# Shaping a minibinder against a Phycisphaeraceae nucleoid-associated protein

The target is nucleoid-associated protein HNQ40_000283 from Phycisphaeraceae, possibly just one domain of it: MFDQMKNLKQLAGLMGNAGEIKAKFEAMQAELENKTAEADAGAGAVRVTVNGHLRVVGVHIDPAMTTALVGSGTEADKGMVEELIASATNAAMAKAQLMIKDEMASVTGGLNLPGMDQLMGG

The starting design is a 70-residue minibinder: SEEEEEEEAIEEAERLRERLKEAFSDGDVDVEEVEEIFAEMILLAIRNPGVFDAFIKFLDEFEEGYEELQ

The predicted pose of the binder on its target:
């Protein structure tokens, strides 16, 4: 077998792996748009939903909280709701970041690359 | 910081893309070097989500280089 032919066969093998890796990563990115993480603050008074691209896709405020603010709410009451929104948002973002890392680990754990398992440490 | 780590990863990804282009431009492709560059790029993309765009471009550039050898 000529050296040129052996080199082309080795590259063809790597090319097949590259195509599979690319397809898996592209599918992961599409899937992450539809995956969500949620967190709440104030015993459910505020709930925030974030997707796998770290976009806030929903904020829910308990109607009782909204009604209290409109009726007799003070500046301190407004400030507490704002703090709950920030808290729930930060918690939802942290969960989404973990979800993204878990998805990436799942995608790469299905790849059969030489030495990959040892380099990831488990 | 995470911002500094992401910038360093993006710069490393660009260096790997340049190394790949050089490996294919030599006229006598060193397959072992190409395999090493490929493995390094995959590990970088696994560890750094911000590298994903560079990783996709890297794969496109690898495909182009391979097609030119045929």
């Amino acid at each position: 077998m000529f050296d040129q032919m052996k080199n082309l066969k080795q590259l063809a093998g790597l090319m097949g792996n590259a195509g599979e890796i690319k397809a898996k990563f592209e599918a992961m990115q599409a899937e992450l748009e539809n995956k969500t993480a949620e967190a709440d603050a104030g015993a459910g008074a505020v709930r925030v939903t974030v997707n796998g691209h770290l976009r806030v896709v929903g904020v829910h405020i308990d109607p009782a909280m909204t009604t209290a603010l409109v009726g007799s709410g003070t500046e301190a009451d407004k400030g507490m709701v704002e703090e709950l929104i920030a808290s729930a948002t930060n918690a939802a973002m942290a969960k989404a970041q973990l979800m993204i890392k878990d998805e990436m680990a799942s995608v790469t754990g299905g790849l059969n690359l030489p030495g990959m398992d040892q380099l990831m440490g488990g | 910081s995470e911002e500094e780590e992401e910038e360093e990863a993006i710069e490393e990804a660009e260096r790997l893309r340049e190394r790949l282009k050089e490996a294919f431009s030599d006229g006598d492709v060193d397959v072992e070097e190409v395999e090493e560059i490929f493995a390094e790029m995959i590990l970088l993309a696994i560890r750094n989500p911000g590298v994903f765009d560079a990783f996709i471009k890297f794969l496109d550039e690898f495909e182009e280089g391979y097609e030119e050898l045929q």

The site is mostly helical and hydrophobic. One stretch of the target presents Leu11, Leu14, Met15, Ala18, Ile21 and Phe25, along with polar Asn7, Gln10 and Lys22. A later stretch adds Ile100, Lys101, Met104, Thr108 and Met116. The binder meets them mainly with its second and third helices.

All structures and binding outcomes here are computational estimates, and none has been measured. Each step starts from the working design, meaning the best one so far, and is compared with it.

## The start of helix 3 and the far end of the interface

What happens on changing phenylalanine 52 to tyrosine in binder helix 3? The variant scores about the same, and the working design stands. Phe52 rests against target Phe25 and Gln29. Tyrosine adds only a hydroxyl, but its placement is uncertain, so contacts cannot explain the result.

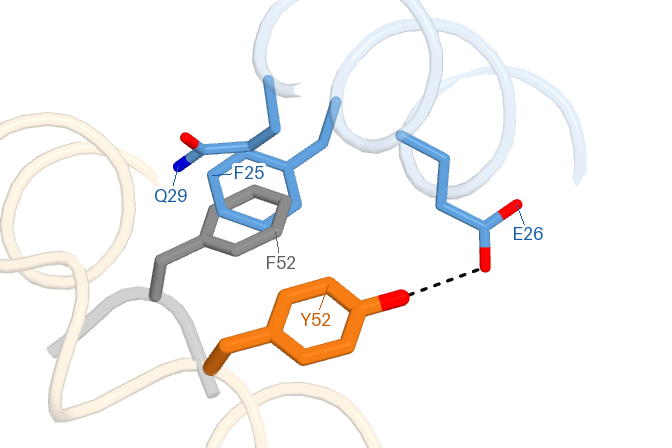
Phenylalanine 52 to tyrosine, with the old side chain gray, the new one orange, and target Phe25, Glu26 and Gln29 blue. Throughout, dashed lines are the polar contacts of just the one model drawn; the description keeps to bonds found in a majority of the models.

Does changing proline 49 to glutamine, earlier in that helix, make a difference? Predicted affinity is essentially unchanged, and the substitution is set aside. Pro49 lies against target Met104, whereas Gln49 reaches target Leu54 and Ile100, apparently an even trade.

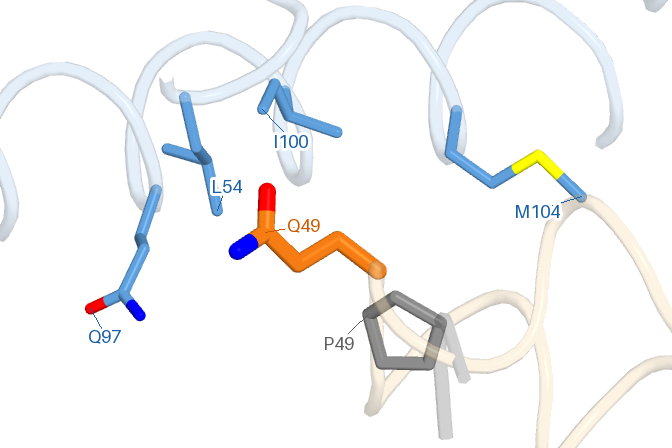
Proline 49 to glutamine, beside target Leu54, Gln97, Ile100 and Met104.

What if one step changes valine 31 to alanine in helix 2, proline 49 to valine and phenylalanine 52 to leucine? This combination scores above the working design and replaces it.

Ala31 keeps valine's contacts with target Asn7, Gln10 and Leu11 and adds a backbone hydrogen bond to Asn7. Position 49 shifts from target Met104 to Ile100. Leu52 retains target Phe25 and exchanges polar Gln29 for Met28 and Met104, while binder Leu43 loses target Met116. Alanine may allow a closer approach, and leucine may suit the flexible methionines, but no single substitution can be credited.

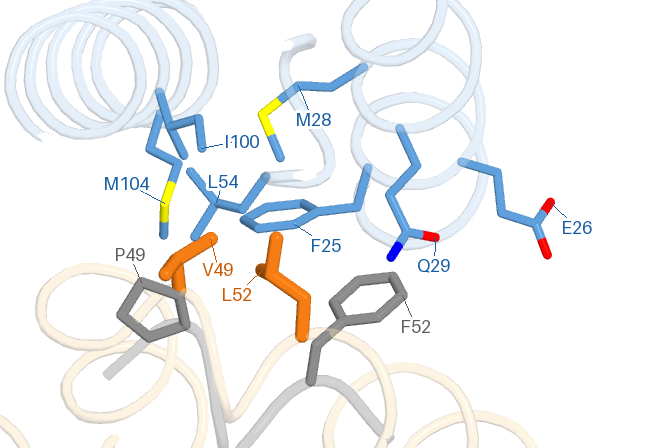
Phenylalanine 52 to leucine and proline 49 to valine, among target residues including Phe25, Met28, Ile100 and Met104.

## The loop near the target's N-terminus

How does the design respond to changing aspartate 28 to leucine, in the loop before helix 2? It scores level with the working design, which keeps Asp28. Aspartate only grazes target Gln4, and leucine finds no lasting partner for its hydrophobic side chain. Elsewhere, binder Leu43 regains target Met116, while binder Leu52 and Leu69 lose target Met104 and Leu8, respectively.

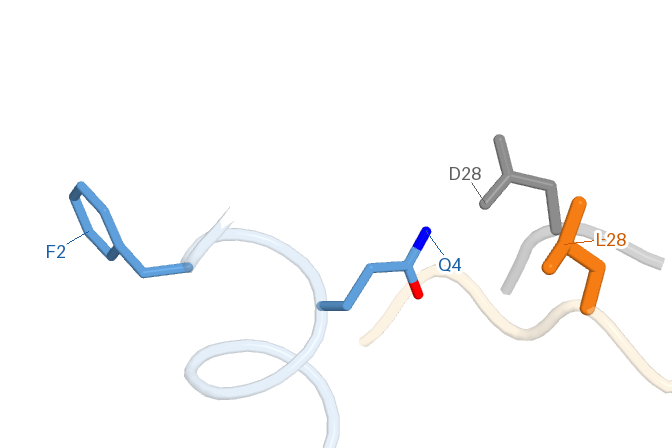
Aspartate 28 to leucine, near target Phe2 and Gln4.

And aspartate 28 to glutamate, which keeps the charge? No real change in affinity is expected, so Asp28 stays. Glutamate also just brushes target Gln4, suggesting a peripheral position. Binder Ile42 picks up target Leu113 and binder Leu43 picks up target Met116, without evident benefit.

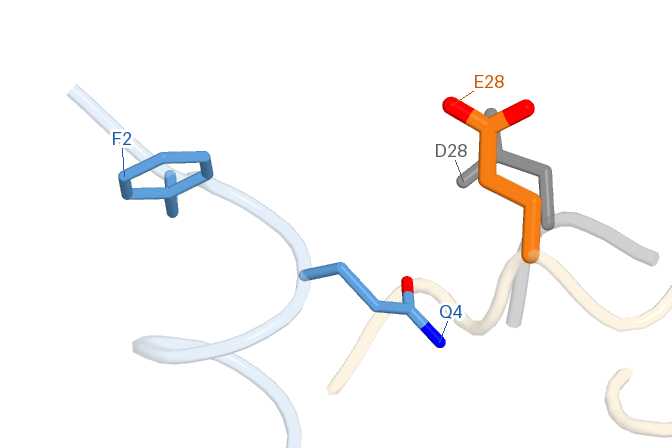
Aspartate 28 to glutamate, near target Phe2 and Gln4.

## Around target Met15, Lys22 and Phe25

What follows from changing phenylalanine 24 to leucine, glutamate 35 to alanine and glutamate 63 to arginine, in helices 1, 2 and 3? Together they are expected to reduce affinity, and they are dropped.

Beforehand, Phe24 has no stable target contact, Glu35 skims target Gln10 and Leu14, and Glu63 lies on target Met15 while forming a salt bridge with Lys22. The variant cannot be placed reliably. Arginine might repel that lysine, or losing Phe24 might disturb the binder's own fold, but the causes cannot be separated.

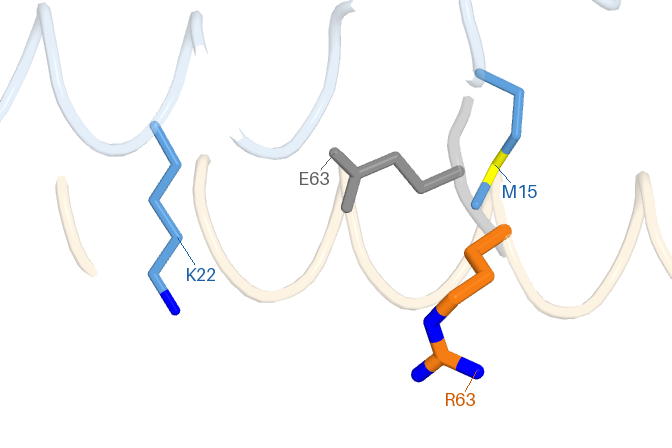
Glutamate 63 to arginine, with target Met15 and Lys22.

What does changing isoleucine 56 to glycine do in helix 3? The variant scores far above the working design and takes its place.

Ile56 makes only glancing contact with target Phe25, Glu26 and Gln29, and Gly56 just brushes Phe25. The gains appear in helix 2, where Val34 reaches target Leu14 and Glu35 settles against target Gln10 with a hydrogen bond. Binder Phe38, Leu52 and Leu69 lose target Ile21, Met28 and Leu8, respectively. Glycine usually destabilizes a helix, but here removing the side chain may let the whole binder seat more favorably.

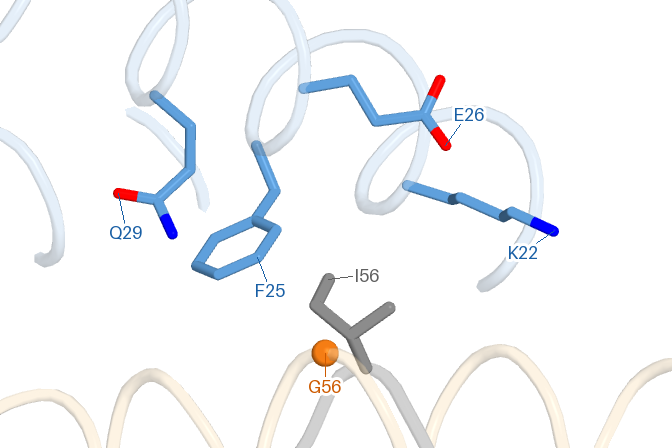
Isoleucine 56 to glycine, facing target Lys22, Phe25, Glu26 and Gln29.

How do aspartate 30 to glutamate in the loop, alanine 45 to lysine in helix 2 and glutamate 63 to glutamine fare together? They score far below the working design and are discarded.

Asp30 lightly touches target Asn7, as Ala45 does target Met104, and Glu63 pairs with target Lys22. No dependable arrangement emerges for the variant. A long, charged lysine may be ill suited beside the methionine, and glutamine cannot form the salt bridge, though neither effect is isolated.

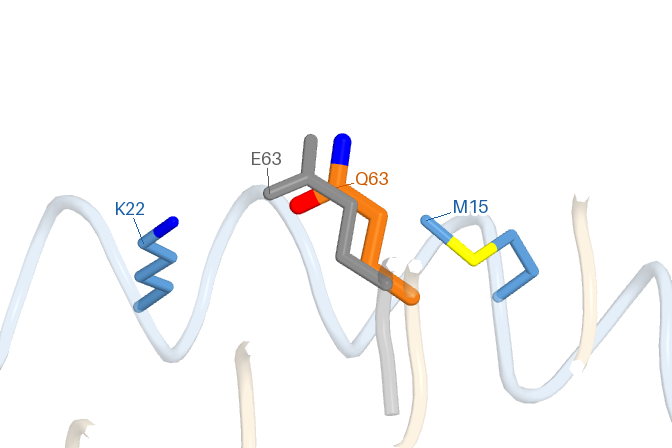
Glutamate 63 to glutamine, with target Met15 and Lys22.

## The hydrophobic face and its margins

What comes of changing alanine 39 to tryptophan in helix 2, with leucine 52 to isoleucine and phenylalanine 62 to leucine in helix 3? This set is expected to reduce affinity sharply and is not kept.

Ala39 contacts target Met116, and tryptophan extends to Leu113 and Leu119 as well. Ile52 keeps leucine's partners. Leu62 holds target Met15 but gives up Leu14 and Ala18, which the ring covers. Binder Glu36 and Phe38 gain target Leu119 and Ile21, while binder Val29, Glu35 and Ile42 lose their packing against target Leu11, Gln10 and Met116. Tryptophan may displace helix 2, or leucine may underfill the space at 62. In either case, new contacts need not mean a better fit.

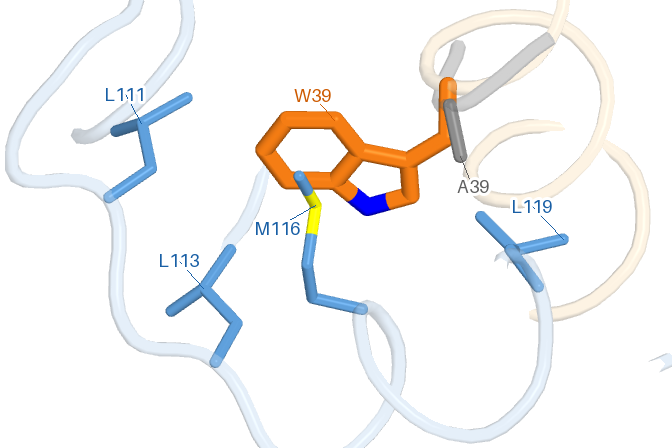
Alanine 39 to tryptophan, beside target Leu111, Leu113, Met116 and Leu119.

Does changing serine 25 to alanine in binder helix 1 matter? The two versions score alike, and serine remains. Alanine generally favors helices, but neither residue engages the target consistently.

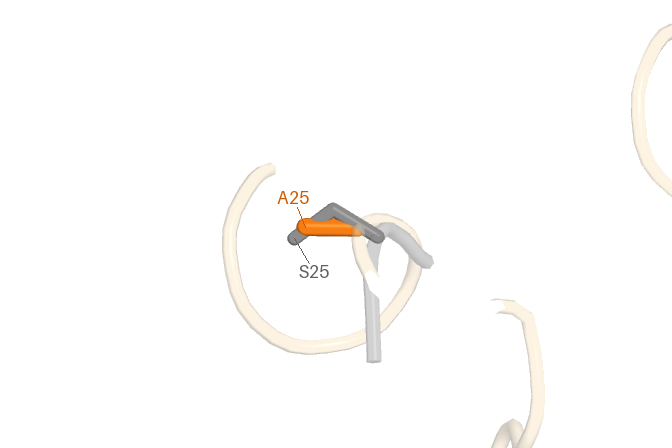
Serine 25 to alanine, with no target residue near enough to draw.

What about valine 29 to alanine in the loop, phenylalanine 38 to leucine in helix 2 and leucine 59 to lysine in helix 3? The result scores far below the working design, which carries on unchanged.

In the working design, Val29 contacts target Leu11 and makes a backbone hydrogen bond to Asn7. Phe38 covers target Leu14 and Ala18, and Leu59 nestles among target Ile21, Lys22 and Phe25. The variant's position on the target is unresolved. A positive charge in a hydrophobic patch beside target Lys22 is a plausible cause, although the two smaller side chains may contribute.

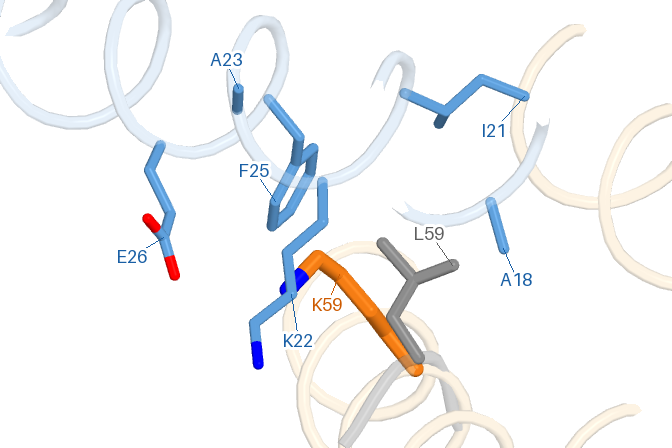
Leucine 59 to lysine, with the variant overlaid on the earlier design's pose, near target residues including Ile21, Lys22 and Phe25.

What is the effect of changing glycine 56 to methionine? It is expected to reduce affinity greatly, so Gly56 stays.

Methionine presses against target Lys22 and Phe25, where glycine hardly reaches Phe25, and binder Phe38 regains target Ile21. However, binder Phe55 and Leu59 lose target Met104 and Phe25, and binder Arg47 loses its backbone hydrogen bond to target Lys101. Since isoleucine and methionine both trail glycine by a wide margin, bulk here probably props the surfaces apart.

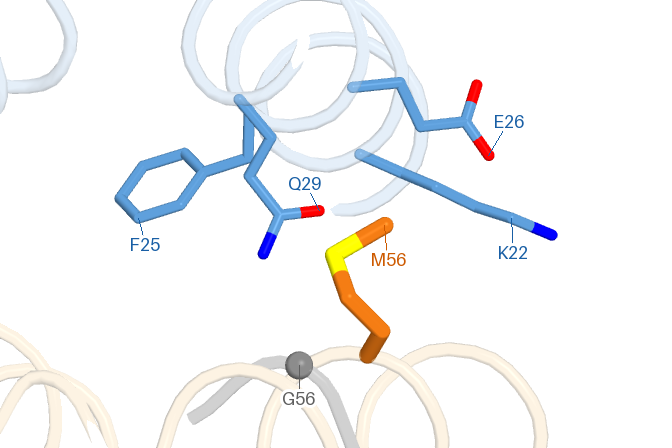
Glycine 56 to methionine, facing target Lys22, Phe25, Glu26 and Gln29.

How does aspartate 28 to glutamate fare with Gly56 present? It scores on a par with the working design and is not adopted. Neither loop residue holds a target contact, and a new contact between binder Phe38 and target Leu113 brings no clear advantage.

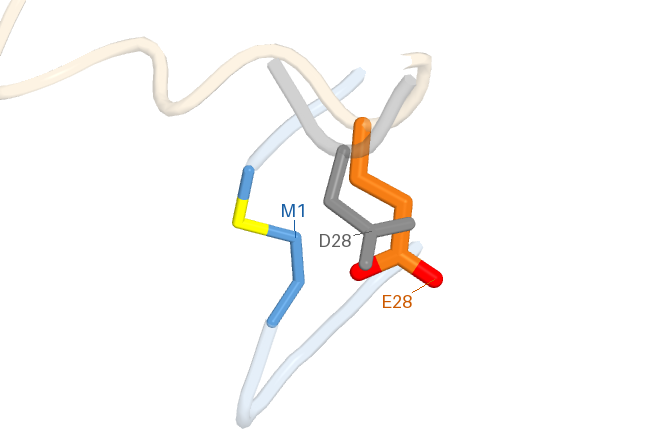
Aspartate 28 to glutamate, with target Met1.

## Helix 2 and its neighbors

What happens on changing arginine 47 to tryptophan, late in helix 2? The variant scores below the working design, and arginine is retained. Arg47 makes a backbone hydrogen bond to target Lys101, whereas Trp47 simply leans against that residue. The ring's packing seems a poor substitute for the polar interaction.

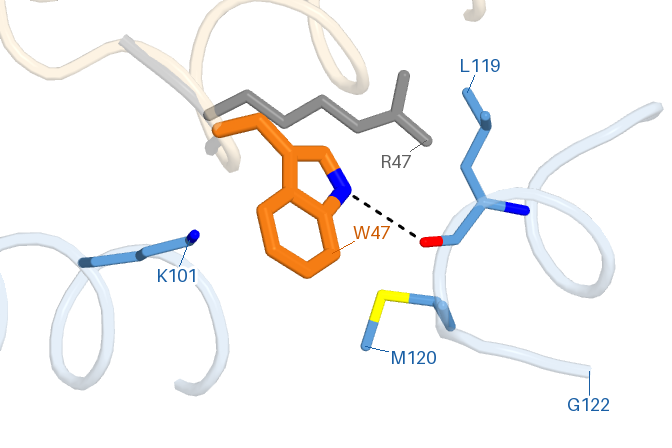
Arginine 47 to tryptophan, near target Lys101, Leu119, Met120 and Gly122.

How does the same helix respond to isoleucine 42 to phenylalanine, leucine 43 to tryptophan and arginine 47 to tyrosine? This step is expected to reduce affinity substantially and is left behind.

Ile42 fits against target Thr108 and Met116, Leu43 meets target Met116 and Met120, and Arg47 bonds to target Lys101. The variant yields no trustworthy model of the complex. The clustered rings may overcrowd this surface, and the hydrogen bond may be lost as it is with Trp47.

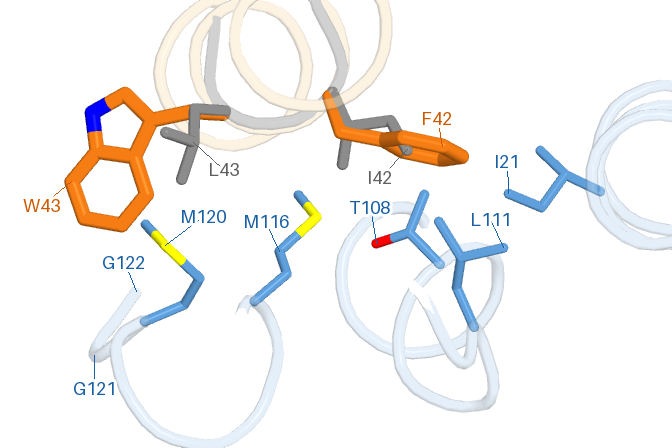
Isoleucine 42 to phenylalanine and leucine 43 to tryptophan, overlaid on the earlier design's pose, near target residues including Thr108, Met116 and Met120.

What results from aspartate 30 to valine, phenylalanine 38 to glutamate and glutamate 63 to isoleucine? Expected affinity stays about the same, and the working design is retained.

Val30, like aspartate, only grazes target Asn7. Glu38 scarcely reaches target Leu14 and Ala18, which phenylalanine covers. Ile63 gives up the salt bridge but lies against target Met15, Ala18 and Lys22. Binder Glu35, Ile42 and Leu59 lose packing against target Gln10, Met116 and Phe25. Hydrophobic contact at 63 may offset these losses, or Phe38 and the salt bridge may matter less than their contacts suggest.

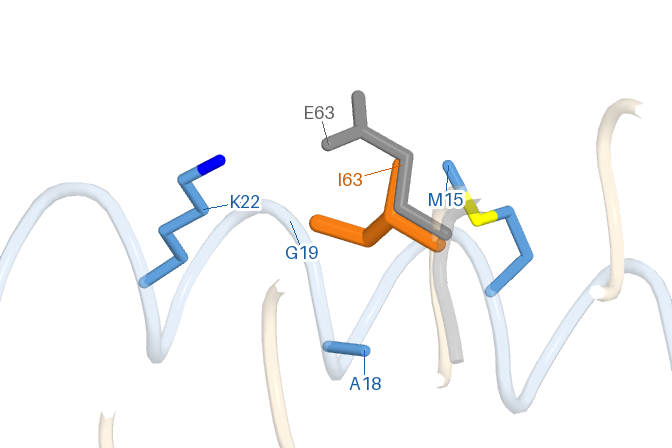
Glutamate 63 to isoleucine, with target Met15, Ala18, Gly19 and Lys22.

## The whole interface

The best design overall is: SEEEEEEEAIEEAERLRERLKEAFSDGDVDAEEVEEIFAEMILLAIRNVGVLDAFGKFLDEFEEGYEELQ

It carries valine 31 to alanine, proline 49 to valine, phenylalanine 52 to leucine and isoleucine 56 to glycine. It scores far above the starting design, and its interface is predicted with confidence.

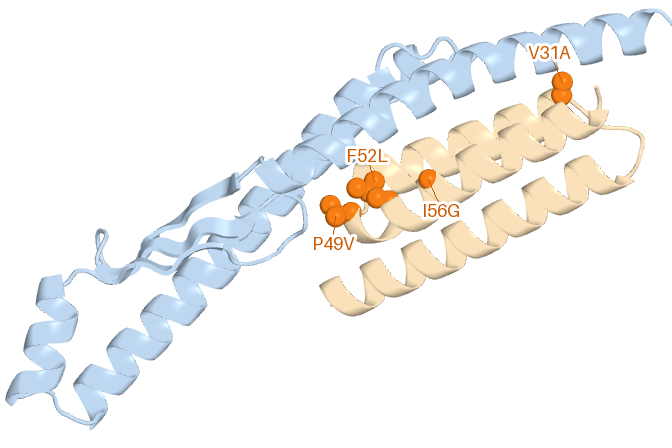
The final complex, with the target pale blue, the binder pale orange and side chains that differ from the start as orange spheres.

The predictions favor a closely fitting hydrophobic face. Binder Val29, Ala31, Val34 and Tyr66 surround target Leu11, while binder Phe38 and Phe62 cover target Leu14 and Ala18. Binder Leu52, Phe55 and Leu59 gather around target Phe25. Aliphatic side chains at binder positions 39, 42, 43, 46 and 49 meet the target's stretch from Gln97 to Met120. Polar links complete the interface: binder Val29 and Ala31 to target Asn7, Glu35 to target Gln10, Arg47 to target Lys101, and Asp60 and Glu63 to target Lys22.

The clearest predicted preferences are glycine over a bulky side chain at binder position 56 and arginine over tryptophan at 47. Combined substitutions suggest, less firmly, keeping alanine at 31, valine at 49, leucine at 52 and phenylalanine at 62, and avoiding large aromatics at 39, 42 and 43 or positive charges at 45, 59 and 63. Binder positions 25 and 28 are indifferent to the substitutions tried, and 38 and 63 tolerate change in at least one combination. Above all, the predictions favor leaving room opposite target Phe25.